# A nanobody at the tyrosine loop of a DUF4258 protein

A tyrosine sits in a loop of our target, a bacterial DUF4258 domain-containing protein, with positively charged lysine and arginine side chains close by. Here a nanobody is mutated against that site, each mutant being built on and compared with the template, the best design so far. All structures and binding outcomes here are computed, not measured.

Target: MKTTGYFENQVLPKRSYLKRDWCERVRKNPETRAVQENGRISFWGWVPEFAEAGPQFKGRGRYLRVITEPDGETIHNAYPDRDYAKERGNE

Starting nanobody: QWQLVESGGGLVQAGGSLRLSCTASGFTFSDYDMGWYRQTAGNEREWVAFIYKSGNAYYADSVKGRFTISRDNAKNTVYLQMNSLKPEDTAVYYCAAPDPDTYDISWGQGTPVTVSS

Folding the sequences together gives this model.
């Protein structure tokens, strides 16, 4: 799994519940994939493990957005995406 | 500016007690769920105790019955009462406030706890 310094030093510290294997799984098998204007690539997928990742998730899974560099492999960012969940009716 | 400042850590004998405090500033404290996490060297931070803004509290299995989280909204403070301490509880303890919309976690600086046998 390739990652940027931003992912390692900014994303993971503020989102300590994220697991690297969740990010890689969503990258390899997304429900939705999109190329951003800056050339980075977004991948979305359901992560049921959020249900047990901490009490803030209130026993529910979340859609995870994973963003890579343009190579589609180097993970730059990841976060639970509430806007994507709303579009699917899964608030 | 968000600030979380922990205090109350130290050295204690096994079986002893400590009370940690975390004072918050720069936000409306009563609107936030709060938590305590801990970290040992070479390991990831793990949540230990969590208190919703409603006052409902939740605990990791390893501390249930020994630790109590509470909050005082008038003082913008969350507490962790740690009883029957074990050497395995040795860690740096962090106060945490997850953002209710983004789930980004604001952290305190940490307060070290050492439990000697």
């Amino acid at each position: 799994m390739k990652t940027t310094g931003y992912f390692e030093n900014q994303v993971l510290p503020k989102r300590s519940y994220l697991k690297r294997d969740w990010c890689e799984r969503v990258r390899k098998n997304p429900e939705t994939r999109a190329v951003q204007e800056n050339g980075r690539i977004s991948f979305w997928g359901w992560v049921p493990e959020f249900a047990e990742a901490g009490p803030q998730f209130k026993g529910r899974g979340r859609y995870l957005r994973v963003i890579t560099e343009p190579d589609g492999e180097t993970i730059h960012n990841a976060y639970p995406d509430r806007d994507y969940a709303k579009e699917r009716g899964n608030e | 500016q968000w600030q979380l400042v922990e205090s109350g850590g130290g050295l204690v004998q096994a079986g002893g007690s400590l009370r940690l405090s975390c004072t918050a500033s720069g936000f409306t404290f009563s609107d936030y769920d709060m938590g305590w996490y801990r970290q040992t060297a070479g390991n990831e931070r793990e949540w230990v105790a969590f208190i919703y803004k409603s006052g409902n509290a939740y605990y990791a299995d390893s501390v249930k019955g020994r630790f109590t989280i509470s909050r005082d909204n008038a003082k913008n403070t969350v507490y962790l009462q740690m009883n029957s301490l074990k050497p395995e509880d040795t860690a740096v303890y962090y106060c945490a406030a997850p953002d209710p919309d983004t789930y980004d976690i604001s952290w305190g600086q940490g307060t070290p706890v050492t439990v000697s046998s």

Numbering runs sequentially along each chain, not by an antibody scheme. The nanobody's third binding loop, CDR3, lies along target Lys14, Arg15, Ser16 and that tyrosine, Tyr17, and reaches Arg82. Its second loop, CDR2, meets a target helix at Pro55 and Gln56.

## CDR3, from target Arg82 to Ser16

The first mutant changes aspartate 101 to arginine and threonine 102 to serine. The aspartate forms a salt bridge with target Arg82, while the threonine grazes Tyr17 and Pro80. Mutated this way, the nanobody is predicted to bind less strongly. The bridge disappears and the pose shifts, perhaps because the arginine brings positive charge near target Arg82 and Lys86.

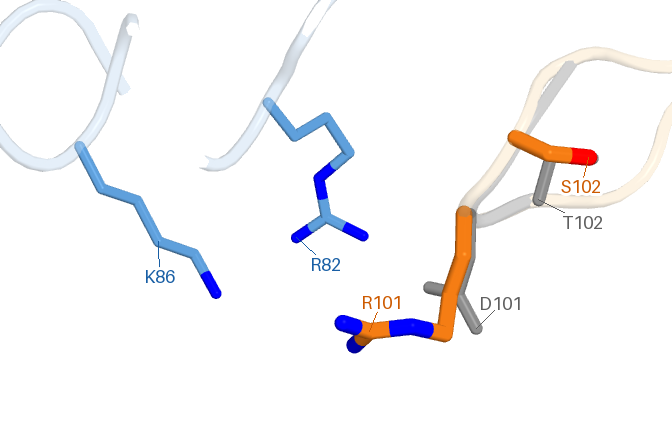
Aspartate 101 to arginine and threonine 102 to serine near target Arg82 and Lys86, with old side chains gray, new ones orange and target residues blue. These views use one predicted model apiece and draw its polar contacts as dashes; some don't hold up in repeat predictions, and the text doesn't count them.

Next come aspartate 31 to serine, off the interface in CDR1, and isoleucine 105 to glutamine. The isoleucine rests against target Tyr17 and hydrogen bonds to Lys14, backbone to backbone. The predicted change in binding is essentially none, so the template stays. Glutamine adds hydrogen bonds to target Ser16, with no evident benefit.

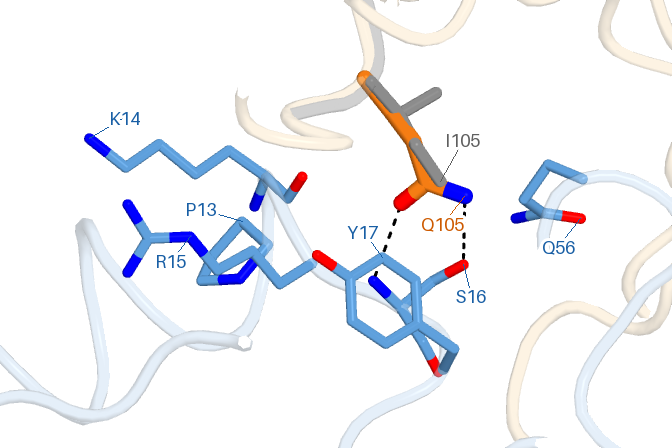
Isoleucine 105 to glutamine beside target Lys14, Ser16 and Tyr17.

Proline 100 to valine and aspartate 101 to glycine alter a glancing contact and the salt bridge, both with target Arg82. The computed binding outlook is negative. That bridge goes, as does the one from binder Asp104 to target Lys14. Trading proline away and adding glycine may also loosen the loop.

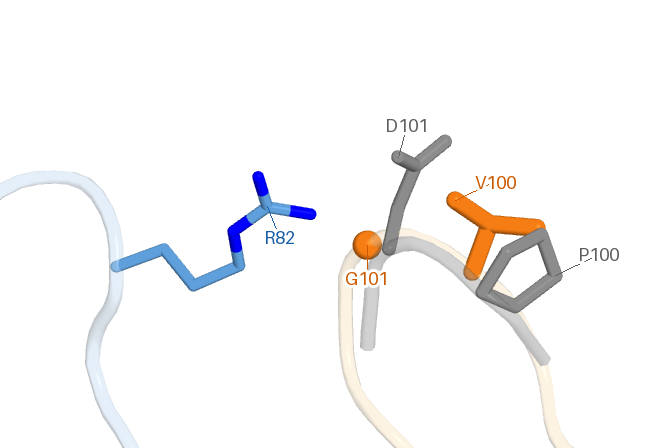
Proline 100 to valine and aspartate 101 to glycine near target Arg82.

Another mutant combines asparagine 56 to lysine, proline 98 to alanine and aspartate 101 to lysine. The asparagine has no regular partner, the proline touches target Gln56, and the aspartate pairs with Arg82. Swap these in and the nanobody ends up a weaker predicted binder. Alanine falls short of Gln56, and the bridges to target Arg82 and Lys14 vanish. Any of these losses could contribute.

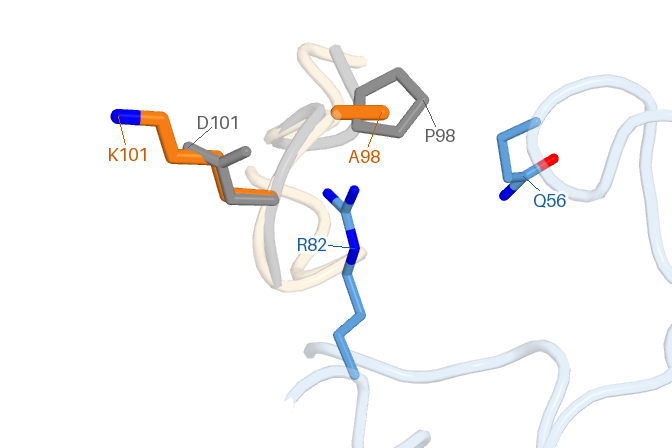
Aspartate 101 to lysine and proline 98 to alanine with target Gln56 and Arg82.

Aspartate 101 to lysine now joins isoleucine 105 to glutamine, replacing partners of target Arg82 and Tyr17. In this variant, the modelled hold is weaker. Glutamine again bonds to target Ser16, while lysine only brushes Arg82. Since the earlier glutamine mutant is neutral, the charge reversal at 101 is the likely cost.

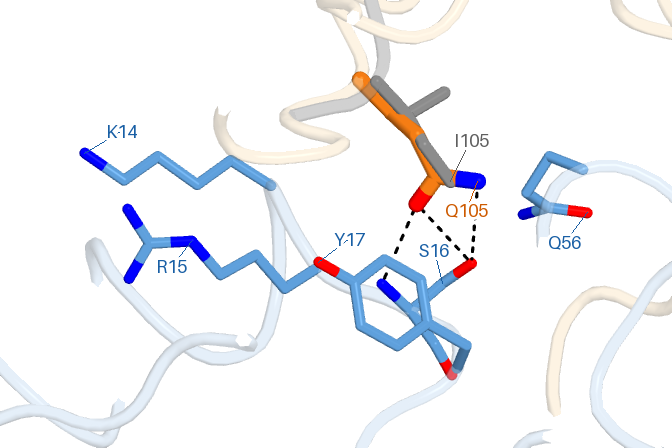
Isoleucine 105 to glutamine against target Lys14 through Tyr17.

## The Pro55 helix and the Tyr17 loop

Tyrosine 52 to leucine comes with tyrosine 58 to aspartate and aspartate 104 to serine. Binder Tyr52 lies against target Pro55 and hydrogen bonds to its backbone, Tyr58 skims that proline, and Asp104 bridges to target Lys14 and Arg15. Predicted affinity turns out far lower. No reliable pose emerges, so the contacts cannot tell us why.

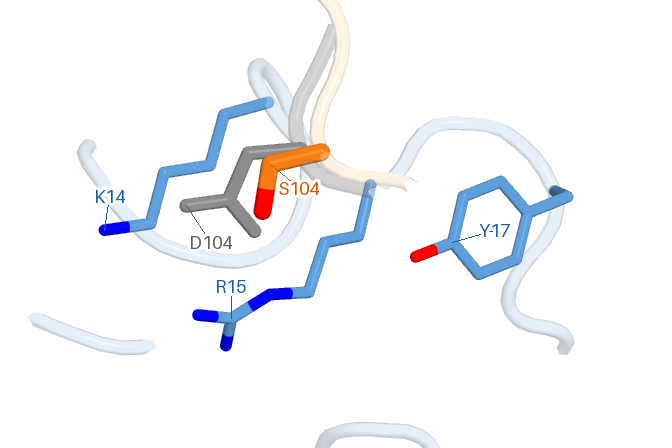
Aspartate 104 to serine, overlaid on the template's pose near target Lys14, Arg15 and Tyr17.

Now tyrosine 52, proline 98 and tyrosine 103 all go to leucine. The first two touch target Pro55 and Gln56, respectively. Binder Tyr103 nestles among target Tyr17, Gln56, Phe57, Pro80 and Arg82 and hydrogen bonds to Arg62. With these mutations, the nanobody is expected to bind far less strongly. Its Leu52 loses contact, Leu98 still meets Gln56, and Leu103 keeps only Tyr17 and Phe57. Leucine probably lacks the reach and hydroxyl these tyrosines supply.

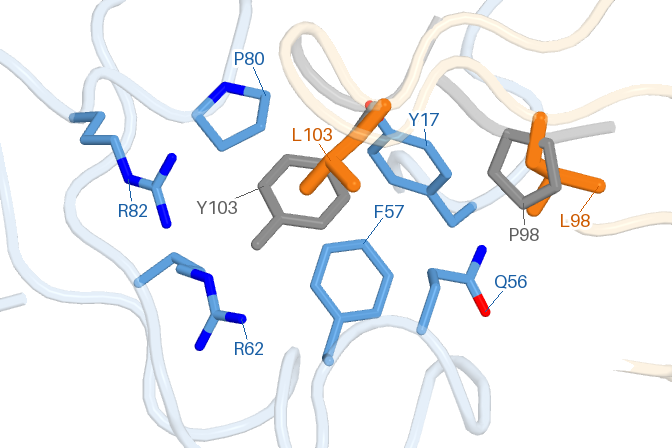
Tyrosine 103 and proline 98 to leucine among target Tyr17, Gln56, Phe57 and Arg62.

Proline 98 to valine, aspartate 101 to arginine and isoleucine 105 to glutamate replace partners of target Gln56, Arg82 and Tyr17. The predicted change in binding is a large increase, and this mutant becomes the template.

Binder Glu105 fits along target Lys14 through Tyr17 and hydrogen bonds to Ser16. Valine keeps the Gln56 contact, and binder Tyr52 reaches target Lys58. The Arg82 bridge is lost, along with a hydrogen bond from binder Trp107 to target Pro13. Glutamine makes similar Ser16 bonds without a gain, so negative charge beside this basic loop is a plausible explanation, though no mutant isolates it.

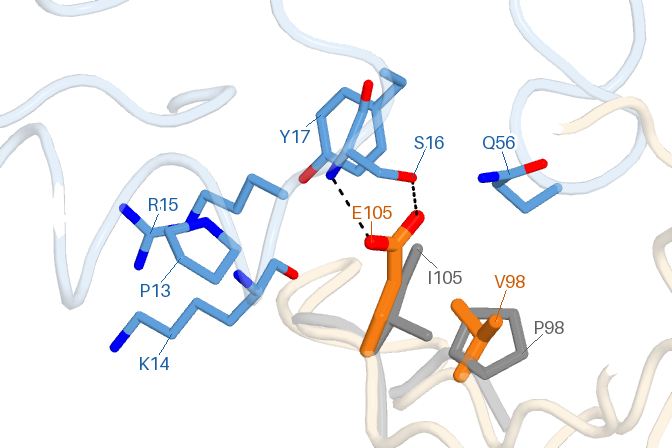
Isoleucine 105 to glutamate and proline 98 to valine with target Pro13 through Tyr17 and Gln56.

On the new template come tyrosine 52 to leucine, tyrosine 103 to alanine and glutamate 105 to proline. The old residues hydrogen bond to target Pro55, Arg62 and Ser16, respectively. The computed binding outlook is strongly negative, with no dependable pose. Both rings are gone, and proline has no backbone NH to offer target Lys14, which may compound the damage.

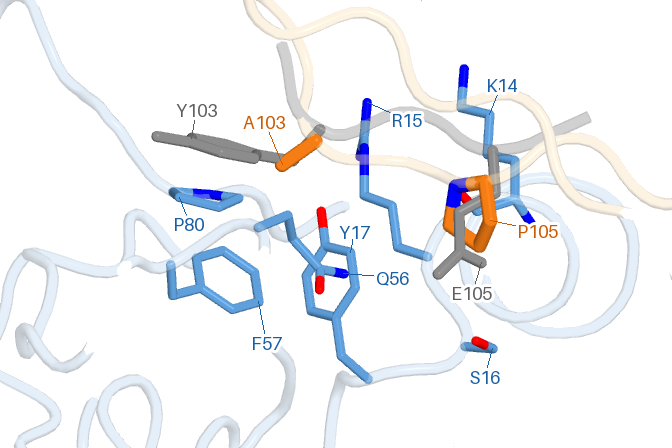
Tyrosine 103 to alanine and glutamate 105 to proline, overlaid on the template's pose by target Lys14, Tyr17 and Phe57.

Serine 54 to asparagine, away from the target, accompanies tyrosine 103 to leucine and glutamate 105 to leucine, both partners of target Tyr17. Swap these in and the model gives a much weaker binder. The leucines keep their backbone hydrogen bonds but lose the bonds to target Arg62 and Ser16 and much of the packing. Backbone pairing alone seems insufficient.

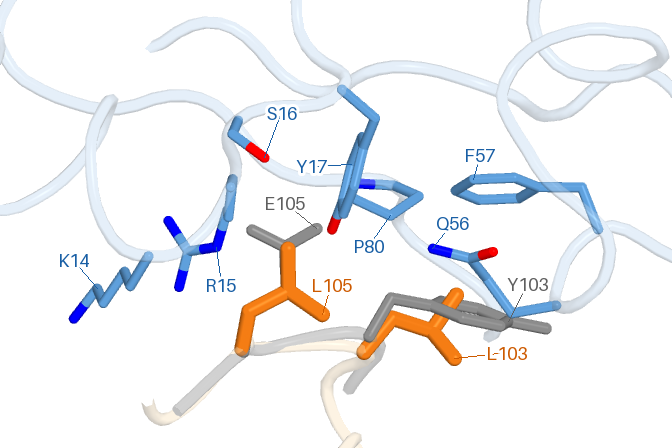
Tyrosine 103 and glutamate 105 to leucine near target Ser16, Tyr17 and Phe57.

## Target Lys14, Arg15 and the periphery

Valine 98 to histidine and aspartate 104 to glutamine alter the contact with target Gln56 and the bridges to Lys14 and Arg15. In this variant, the predicted hold is weaker. The nanobody docks differently, with histidine against target Trp46 and Tyr63 and glutamine unengaged. Either mutation could drive the move.

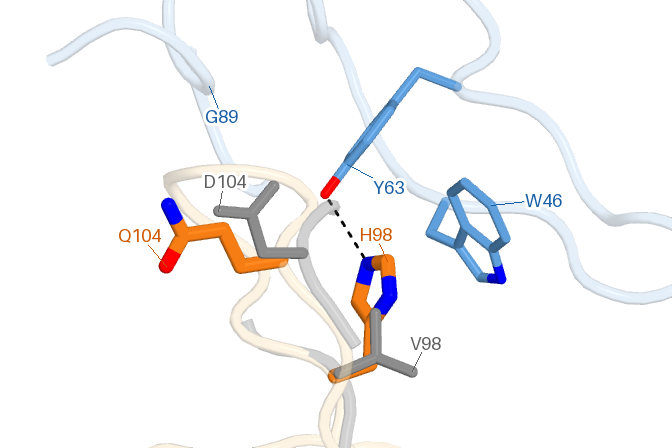
Valine 98 to histidine and aspartate 104 to glutamine, with the template overlaid on the new pose near target Trp46 and Tyr63.

Aspartate 104 to glutamine returns with proline 100 to aspartate, at the fringe of target Arg82. Computed affinity turns out about the same, and the template stays. Glutamine leans on target Lys14 without salt bridges, and the backbone of binder Thr102 gains a hydrogen bond to target Arg15. That bond or the relocated negative charge may compensate.

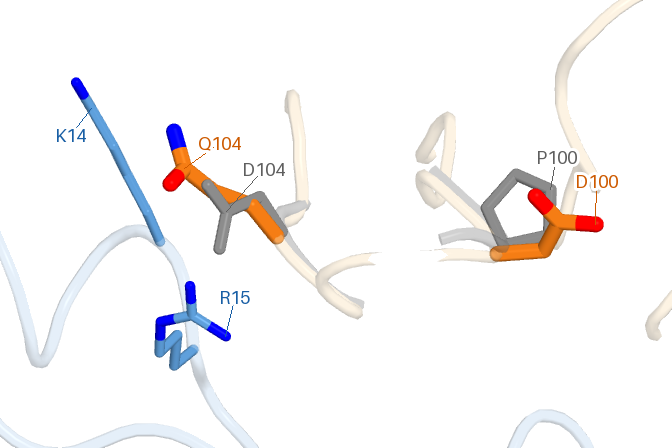
Aspartate 104 to glutamine and proline 100 to aspartate with target Lys14 and Arg15.

Aspartate 31 to serine and asparagine 56 to lysine change residues with no lasting target contact. So mutated, the nanobody is predicted to bind about as strongly, and neither mutation is kept. The new side chains also stay clear, which probably explains the indifference.

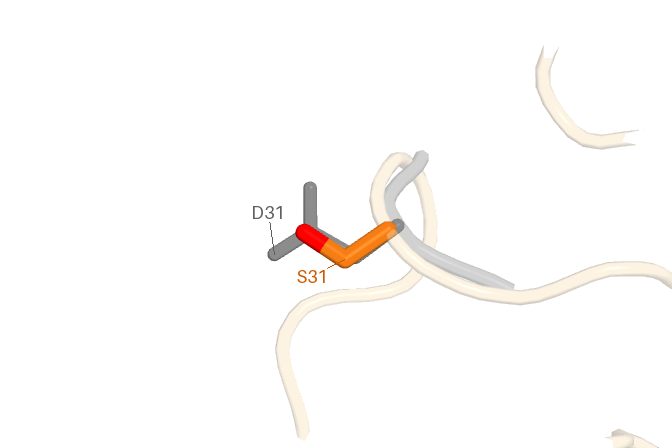
Aspartate 31 to serine, with no target residue close enough to draw.

## CDR2 and CDR3 around target Gln56

Phenylalanine 50 to isoleucine comes with arginine 101 back to aspartate and threonine 102 to valine. The phenylalanine covers target Pro55 and Gln56, while the other two make only glancing contacts. The predicted change in binding is a large decrease, even though the bridge to target Arg82 returns. Isoleucine misses Gln56, making the lost ring a suspect, but the accompanying mutations cannot be cleared.

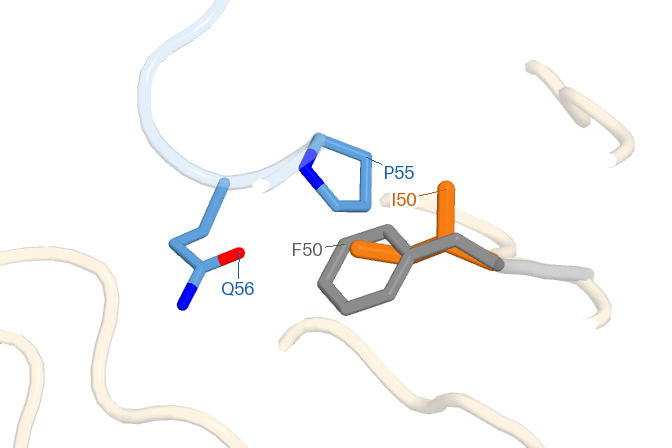
Phenylalanine 50 to isoleucine beside target Pro55 and Gln56.

Tyrosine 52 to leucine, tyrosine 103 to leucine and glutamate 105 to proline again replace partners of target Pro55, Arg62 and Ser16. The modelled binding outlook is strongly negative, and the pose is uncertain. In this company, leucine at 103 appears no more able than alanine to stand in for tyrosine.

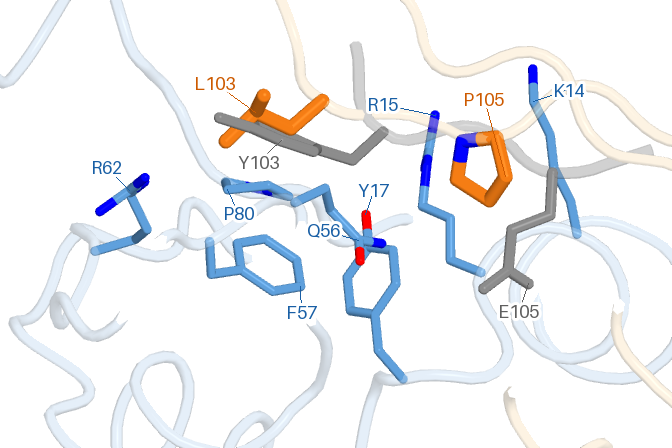
Tyrosine 103 to leucine and glutamate 105 to proline near target Lys14, Tyr17 and Arg62.

Methionine 34 to alanine joins tyrosine 52 to leucine and valine 98 to leucine. The methionine is off the interface, the tyrosine meets target Pro55 and Lys58, and the valine touches Gln56. Swap these in and the nanobody ends up a weaker predicted binder. Neither leucine settles against the target, suggesting a poorer fit to the helix. Removing methionine might also disturb the nanobody's core.

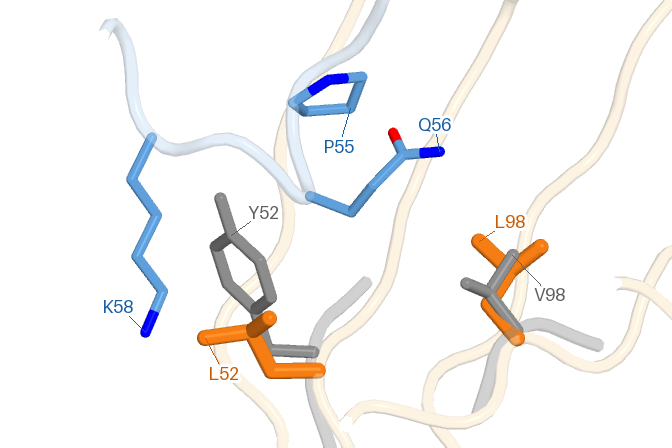
Tyrosine 52 and valine 98 to leucine with target Pro55, Gln56 and Lys58.

## The rim and the basic loop

Tyrosine 58 to valine and threonine 102 to serine sit at the rim. In this template the tyrosine has no steady partner, and the threonine grazes target Tyr17 and Pro80. In this variant, the predicted hold is stronger, and it becomes the template. Valine just brushes target Pro55 and serine behaves like threonine, so the contacts do not explain the gain.

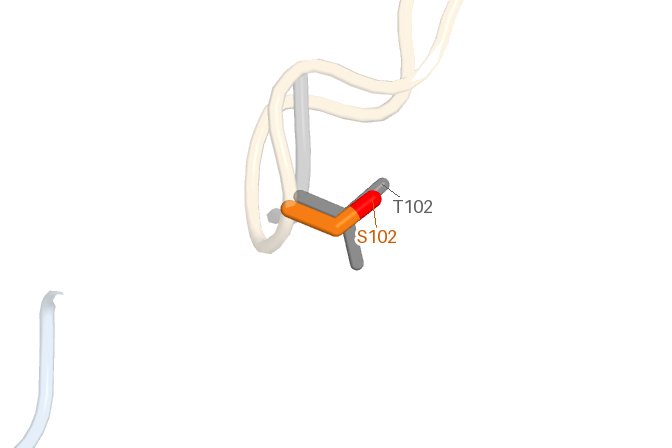
Threonine 102 to serine, with no target residue within drawing range.

Proline 100 to glutamine and aspartate 104 to glutamate alter a light touch on target Arg82 and the bridges to Lys14 and Arg15. Predicted affinity turns out lower. The glutamine's backbone bonds to Arg82, but glutamate keeps only Arg15. The longer acid may be poorly placed to engage Lys14 as well.

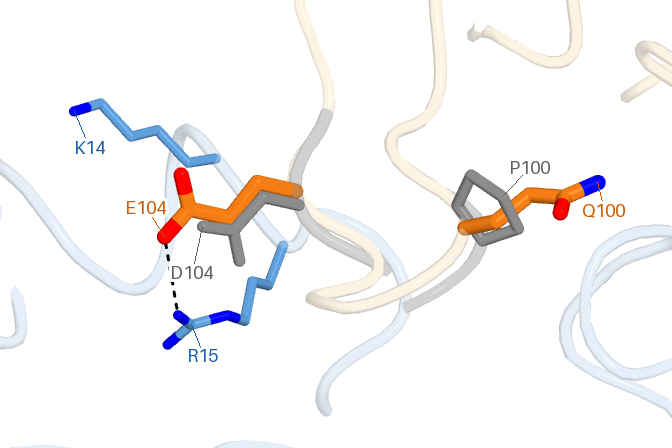
Aspartate 104 to glutamate and proline 100 to glutamine with target Lys14 and Arg15.

Aspartate 31 to serine and asparagine 56 to serine, both off the interface, accompany glutamate 105 to lysine, which replaces the acid lying along target Lys14 through Tyr17. With these mutations, the nanobody is expected to bind far less strongly. Lysine retains only the backbone bond to Lys14. Salt bridges to target Lys14 and Lys19 disappear, and the backbone bond to Tyr17 passes from binder Tyr103 to Ser102. Repulsion from the basic loop is the likely cause.

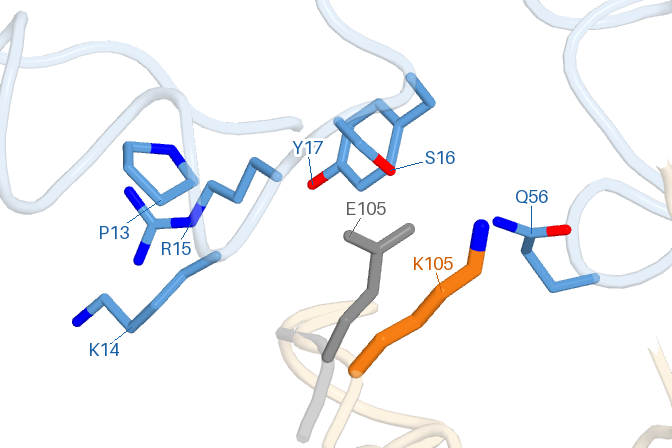
Glutamate 105 to lysine beside target Lys14, Arg15, Ser16 and Tyr17.

## The whole interface

The best design carries tyrosine 58 to valine, proline 98 to valine, aspartate 101 to arginine, threonine 102 to serine and isoleucine 105 to glutamate. It is predicted to bind far better than the starting nanobody, with a confidently modelled interface.

Final nanobody: QWQLVESGGGLVQAGGSLRLSCTASGFTFSDYDMGWYRQTAGNEREWVAFIYKSGNAVYADSVKGRFTISRDNAKNTVYLQMNSLKPEDTAVYYCAAVDPRSYDESWGQGTPVTVSS

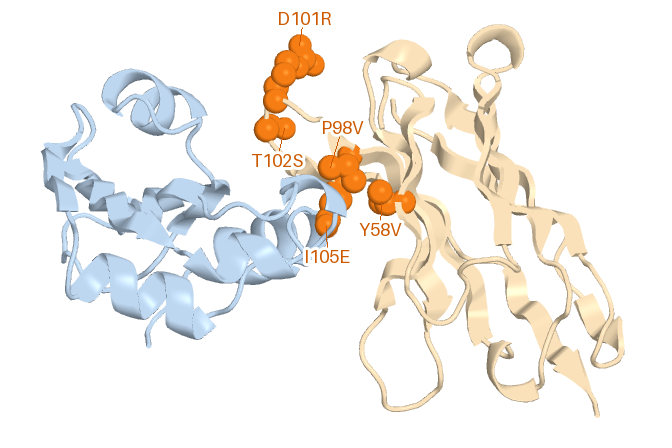
The final complex, with the target pale blue, the binder pale orange and side chains that differ from the start as orange spheres.

The predictions favor a binder that meets the target's basic loop with negative charge: glutamate at 105, hydrogen bonded to target Ser16, and aspartate at 104, facing Lys14 and Arg15. Glutamine at 104 is tolerated in a mutant that also has aspartate at 100. Binder Glu44 adds a framework salt bridge to target Lys19. Aspartate at 101 appears useful in the starting design, but the best one does without it.

They also favor aromatic rings. Binder Tyr103 fits among target Tyr17, Phe57 and Pro80 while bonding to Arg62, and binder Trp47, Phe50 and Tyr52 cover the Pro55 helix, with a compact valine at 98 against target Gln56.

The predictions argue against lysine or proline at 105, and against aliphatic replacements for the rings at 50, 52 and 103. Because these mutations come in groups, the overall pattern is firmer than the verdict on any single position: acids along the basic loop, and aromatic side chains against Tyr17 and the helix.